The target is a cupin domain-containing protein from Pantoea: MKPVLFTAQQQQDLSPWEPIASPLSEPCSMHRAAETEIAQYPGTSMGIWDCTPGIWRRGLMQREYCYFLSGHCFFTPDGGETLEIKAGDSIFFPQQTHGTWDVRETVRKAFFIMGDQPV

The starting binder is a nanobody, numbered sequentially along its chain: QVQLVQSGGGLVQAGGSLRLSCAASVRTFSDYLLGWYRQAPGKQRELVADILSDTTASYADSGKGRFTISRDNAKNTVYLQMNRLKPEDTAVYYCHAEFTNKIGESAWGQGTQVTVSS

Here is the predicted structure of the unmutated complex.
């Protein structure tokens, strides 16, 4: 098993901007990503993700760690307290997190999506 | 990829009820955030309800207390039960599925007209 390097050059190979799938505001947030899968661990990936301002719904079935490189946003889990996130902050999402993003300034985050335990 | 086929809808008197259905052609239906949206003439599409699991449903204020979203993973189907319908609920209703394990993978149903007469 070898380390997987995700180079700065690979991180610049971002997908086209696309609208967020579950928007609550206008104009709709746009997002893009550069991502690499970790083939030895099914469902596991790491990447860079950008999102423009807007309010939108998010459901995460997998655990995810994020480190925010830039921007300003809030995440409110359903039934929970609103979390303010700024550049330099990290957040961990447990499985089955359901909530609302409120992006105030375009964010860039590094993410690590953890695949489920053995399937 | 994901194909969503809607059924239900139609014309109903104010105070009545309808149940919308949306069937998906996927093997991993439980991996999708499912939702119902609506769009009235001249308005933007708006969220009505969404559901991640049987215990994690959320509702827009416009339908809270009257609408219930549910999912049947064995039948790959999501439902919207709409009770005490009002003329203001008149819209085209769309089901939506977003893959939770990869941002940007989503699909819309074809739309179902709901018309509530006063």

Every structure and binding effect described here is computed, and none is measured.

## Trial 1: L33F

Taken alone, the L33F variant is predicted to bind more tightly than the starting design, and it becomes the current lead. In CDR1, Leu33 rests against the target's Arg58 and His98, while Phe33 also reaches Arg57 and Gly59. The broad ring probably covers these strand residues better, enough to offset a lost salt bridge between binder Glu98 and target Arg58.

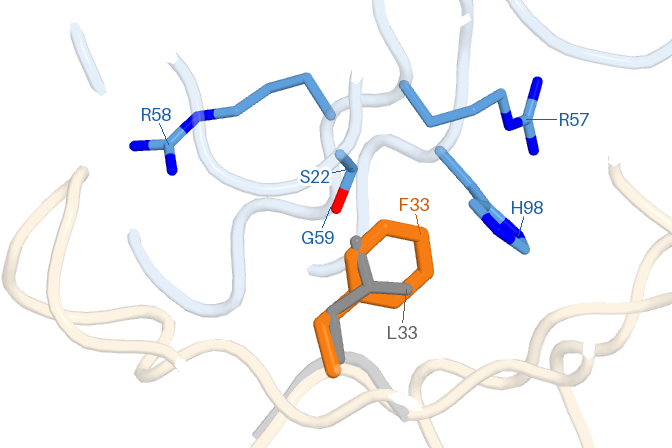
L33F near target Arg57, Arg58, Gly59 and His98, with the old side chain gray, the new one orange and target residues blue. Here and below, any dashes link polar atoms that lie close in one sampled model; the description keeps to bonds found in a majority of the models.

## Trial 2: D50W and A57D

With D50W and A57D in CDR2, the binder is predicted to fall far short of the current lead. Asp50 forms a salt bridge with target Arg57 and a hydrogen bond with His98, which Ala57 only grazes. The variant cannot be placed reliably. Replacing a well-paired carboxylate with a bulky ring is a plausible cause, but the mutations are not separated.

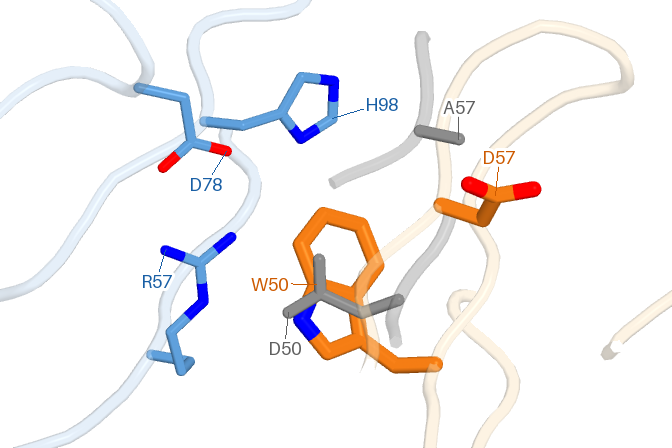
D50W and A57D near target Arg57, Asp78 and His98.

## Trial 3: T56I, T100S and N101L

Combining T56I, T100S and N101L gives a predicted affinity gain, and all three are carried forward. In CDR2, Ile56 keeps threonine's contact with target His98 and adds Gln96. In CDR3, position 100 trades packing against target Met61 for a backbone-to-backbone hydrogen bond with it. Leu101 lies against Met61 and Gln62, where asparagine only brushed Gln62.

Greater nonpolar coverage and backbone pairing may both help, although binder Ile103 loses touch with target His31 and Arg58.

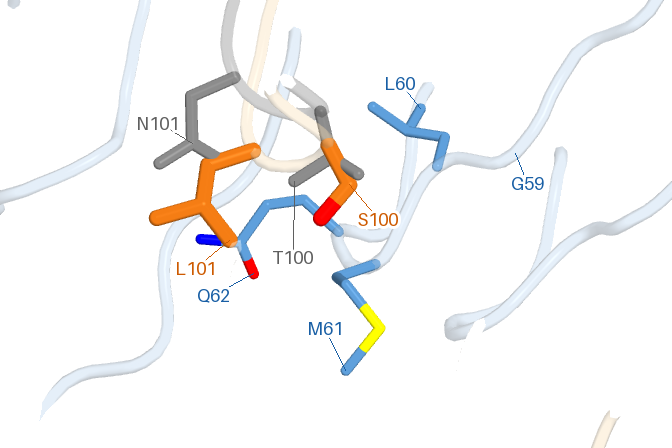
T100S and N101L near target Gly59, Leu60, Met61 and Gln62.

## Trial 4: S53T

With S53T, predicted binding improves, and the variant becomes the current lead. Ser53 in CDR2 hardly reaches target Gln96, whereas Thr53 nestles against both Gln96 and Met61. The added methyl group probably fills a little space beside the methionine.

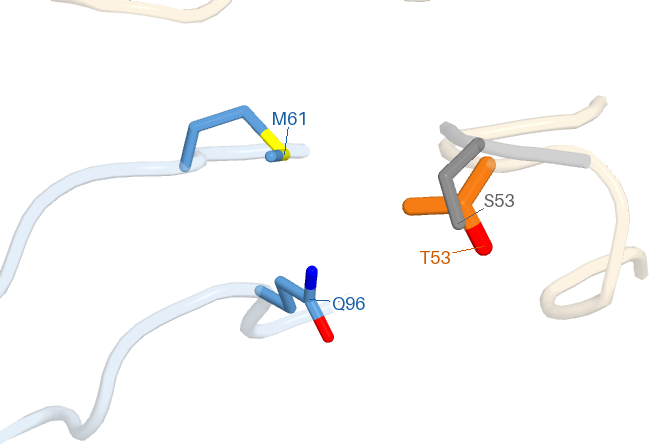
S53T near target Met61 and Gln96.

## Trial 5: I103E

The I103E variant is expected to bind about as well as the current lead, and it is not kept. This CDR3 position exchanges packing against target Trp49 for a salt bridge with Arg58, while binder Gln44 loses its hydrogen bond to target Glu26. Gains and losses may cancel, since a new charge pair must also pay for shedding water.

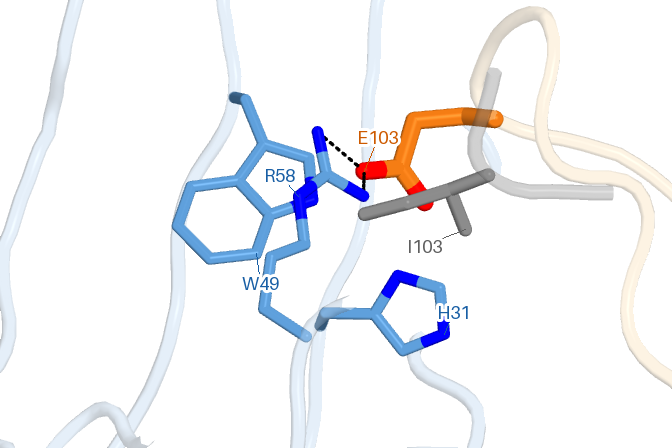
I103E near target His31, Trp49 and Arg58.

## Trial 6: D54E and S58G

D54E and S58G are predicted to make the binder more potent at binding the target, and both join the current lead. In CDR2, neither aspartate nor glutamate at 54 makes a lasting contact, and Gly58, like serine, only skims target Arg57, Asp78 and His98. The contacts do not explain the gain.

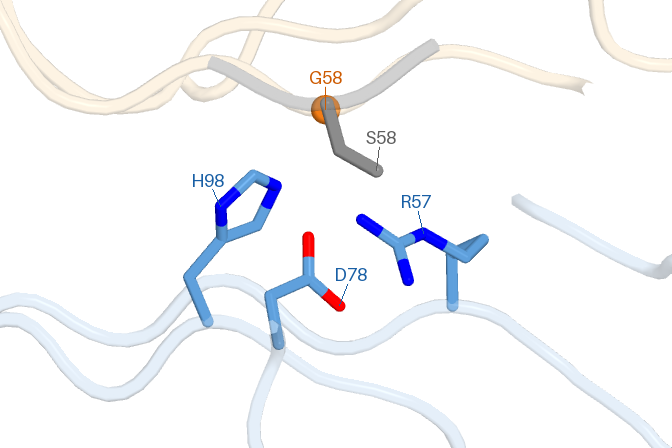
S58G near target Arg57, Asp78 and His98.

## Trial 7: S100F, L101E and I103E

Taken together, S100F, L101E and I103E leave modelled binding far weaker than the current lead's. Phe100 touches target Met61 but lacks the backbone hydrogen bond. Glu101 keeps Gln62 and loses Met61, while Glu103 leaves Trp49 without finding a steady partner. I103E was neutral alone in an earlier design, so suspicion falls mainly on the changes around Met61.

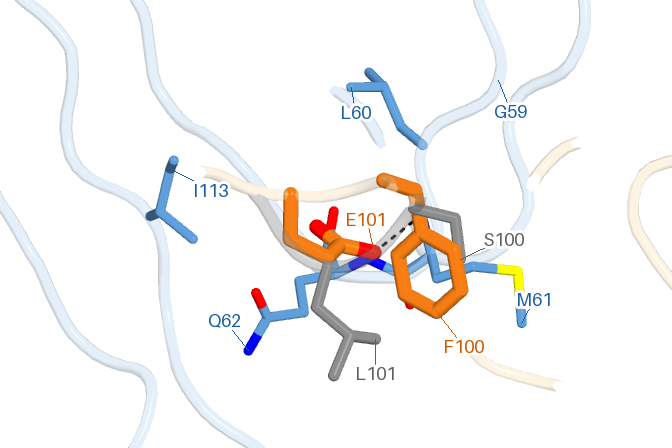
L101E and S100F near target Gly59, Met61, Gln62 and Ile113.

## Trial 8: L52G, I56L and S100G

With L52G, I56L and S100G in place, the binder is expected to trail the current lead badly. No dependable pose emerges. In the lead, Leu52 spans target Gly59, Met61 and Gln96, Ile56 covers Gln96 and His98, and Ser100 pairs with the Met61 backbone. The glycines may remove packing and loosen both loops.

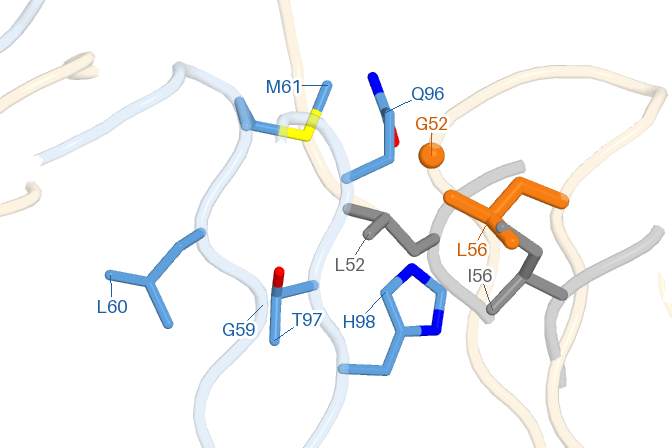
L52G and I56L near target Gly59, Met61, Gln96 and His98.

## Trial 9: F33Y, L52I and S100N

The variant with F33Y, L52I and S100N shows a large predicted affinity loss. Tyr33 gives up target Arg57 and His98 for Met61, Ile52 swaps Gly59 for His98, and Asn100 makes only glancing contacts in place of the backbone bond. Binder Glu98 regains its salt bridge to target Arg58, but framework contacts with Leu24 and Glu26 disappear. These conservative mutations seem collectively to shift the fit.

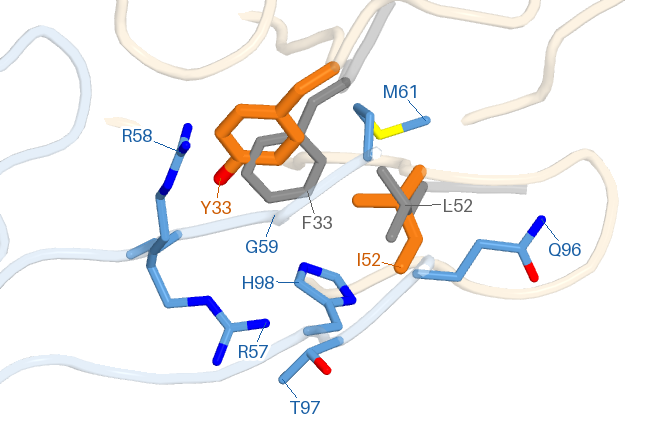
F33Y and L52I near target Arg57, Gly59, Met61, Gln96 and His98.

## Trial 10: F33Y, D50F and L101V

With F33Y, D50F and L101V, predicted binding weakens sharply, and the binder's placement becomes uncertain. Phenylalanine cannot reproduce Asp50's bonds to target Arg57 and His98, valine has less reach than leucine toward Met61, and tyrosine adds a hydroxyl to a closely fitted ring. Any of these could contribute.

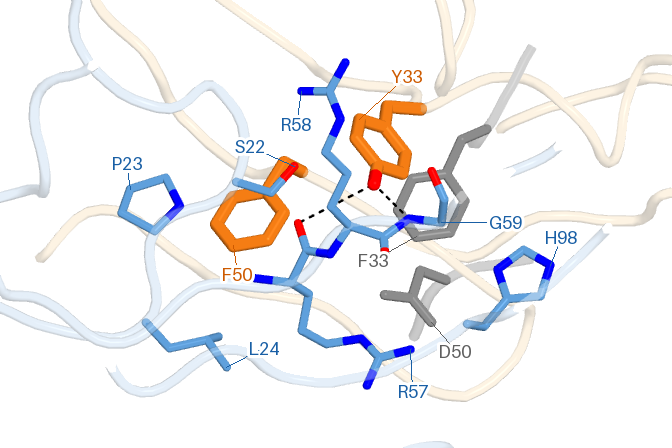
F33Y and D50F near target Arg57, Arg58, Gly59 and His98.

## Trial 11: A57S

The A57S variant is expected to match the current lead, and it is not adopted. Serine, like alanine, only brushes target His98, so its hydroxyl apparently finds nothing useful to do.

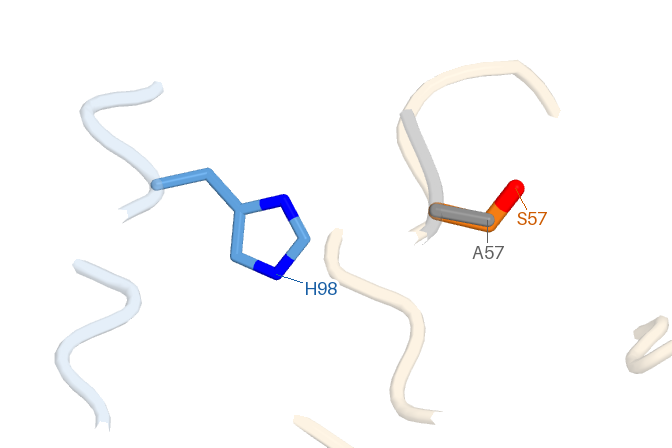
A57S near target His98.

## Trial 12: F33I and L52T

F33I and L52T are predicted to render the binder far less potent at binding than the current lead. The model offers no trustworthy pose. Phe33 and Leu52 both meet target Gly59, whose lack of a side chain lets neighbors come close. Smaller, branched replacements may leave that surface poorly covered.

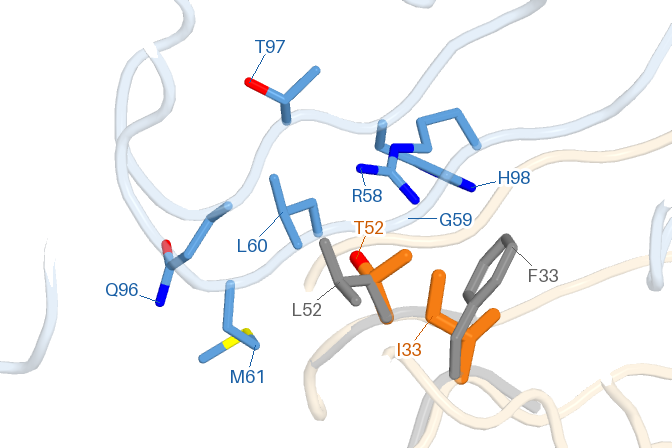
L52T and F33I overlaid on the earlier design's pose, near target Arg58, Gly59, Met61, Gln96 and His98.

## Trial 13: G58K and H96A

The variant with G58K and H96A is predicted to bind less tightly than the current lead. Lys58 forms a salt bridge with target Asp78 but also sits close to the like-charged Arg57. In CDR3, Ala96 loses histidine's hydrogen bond to the backbone of target Ala21, along with most of its packing there. Binder Phe33 also loses target His98, and framework contacts drop away. These costs seem to outweigh the new charge pairs, which include binder Glu98 with target Arg58.

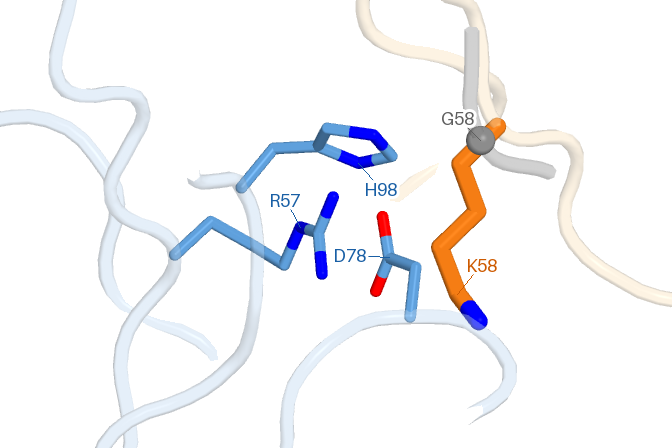
G58K near target Arg57, Asp78 and His98.

## Trial 14: F33G

With F33G in place, the binder is predicted to underperform the current lead by a wide margin. Glycine retains none of the ring's contacts with target Arg57, Arg58, Gly59 and His98, and new CDR3 contacts with target Glu35 and His31 do not compensate. As a lone mutation, this is the clearest evidence that the side chain at 33 anchors the interface.

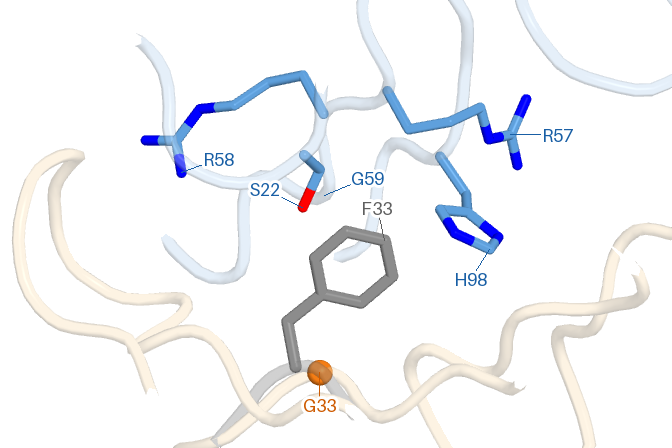
F33G near target Arg57, Arg58, Gly59 and His98.

## Trial 15: S100T

S100T, a return to the starting residue, brings a predicted affinity loss. Threonine leans on target Met61 without the backbone hydrogen bond. Binder Leu101 also loses Met61, and Lys102 loses its salt bridge to target Glu37. The extra methyl probably displaces CDR3, suggesting that serine contributed to the gain in trial 3.

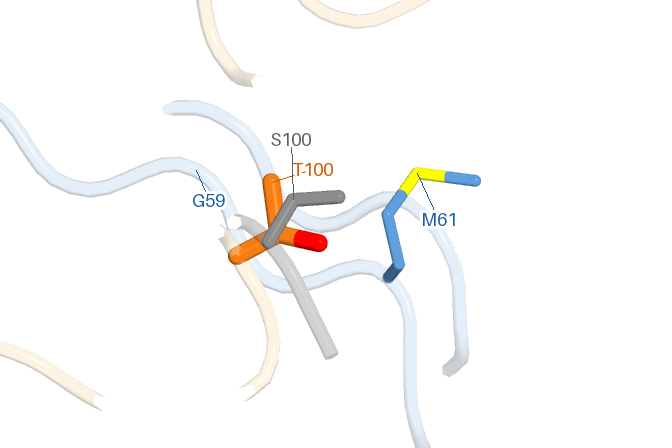
S100T near target Gly59 and Met61.

## Trial 16: T53W and S100M

With T53W and S100M, computed binding weakens greatly, and no convincing complex is found. Thr53 and Ser100 are both small residues adjoining target Met61. Enlarging them together may crowd it, though neither mutation is tested alone.

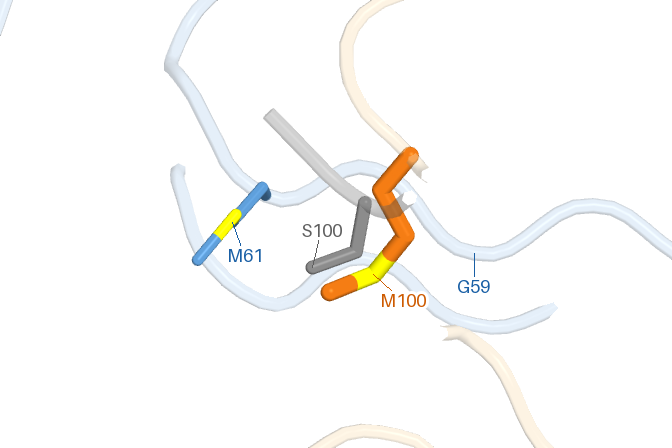
S100M near target Gly59 and Met61.

## Trial 17: F33I, S100T and L101R

The variant with F33I, S100T and L101R is expected to bind far less tightly than the current lead. Ile33 keeps only target Gly59, Thr100 again replaces the backbone bond with packing, and Arg101 leaves Met61 and scarcely meets Gln62. The loss exceeds that of S100T alone, so reduced coverage at 33, 101 or both probably adds to it.

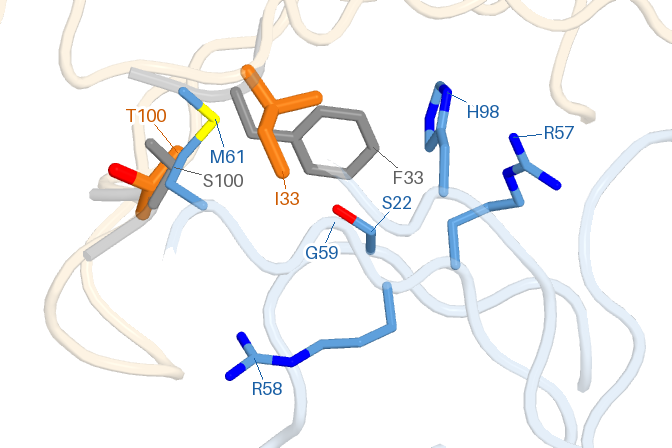
F33I and S100T near target Arg57, Arg58, Gly59, Met61 and His98.

## Trial 18: A57Y

A57Y is predicted to leave the binder about as potent at binding as the current lead, and it is not kept. Even tyrosine only grazes target His98. Alanine, serine and tyrosine fare alike, suggesting that this position lies at the margin of the interface.

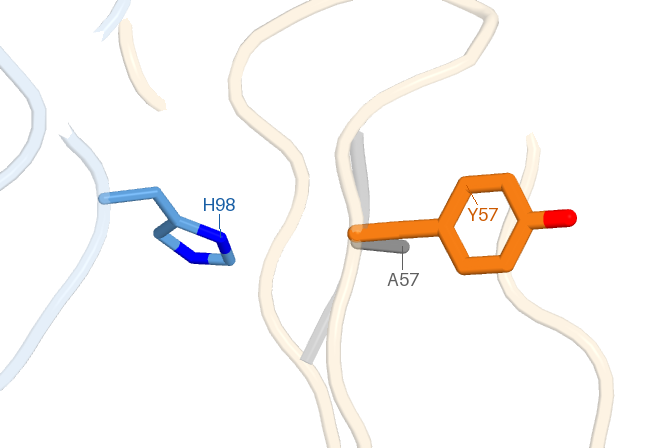
A57Y near target His98.

## The final design

The best design comes from trial 6 and carries L33F, S53T, D54E, T56I, S58G, T100S and N101L. It is predicted to bind far better than the starting nanobody, with a confidently modelled interface.

Its sequence is: QVQLVQSGGGLVQAGGSLRLSCAASVRTFSDYFLGWYRQAPGKQRELVADILTETIAGYADSGKGRFTISRDNAKNTVYLQMNRLKPEDTAVYYCHAEFSLKIGESAWGQGTQVTVSS

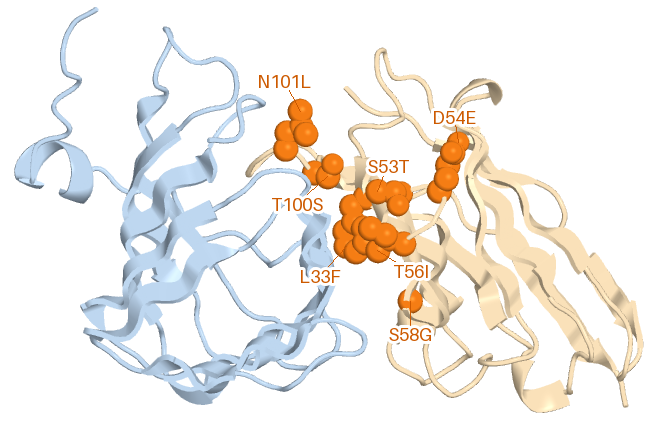
The whole final complex, with the target pale blue, the binder pale orange and side chains that differ from the start as orange spheres.

## What this target wants

The predictions favor close coverage of the target from Arg57 to Gln62, together with Gln96 and His98. The best-supported binder choices are phenylalanine at 33, threonine at 53 and serine at 100, where the backbone pairs with target Met61. Nonpolar Leu52, Ile56 and Leu101, and Asp50 facing target Arg57, also appear valuable, although their evidence comes from combined mutations. The same caveat covers binder His96, beside target Ala21, and Glu54 and Gly58, whose benefit is unexplained.

The predictions disfavor shrinking 33 or 52, placing aromatics at 50, enlarging 100 and putting a charge at 101. Position 57 tolerates variety, and 103 accepted glutamate as a lone change. New salt bridges bring no net gain in these trials, so the modelled interface seems to reward snug packing and backbone pairing over added charge.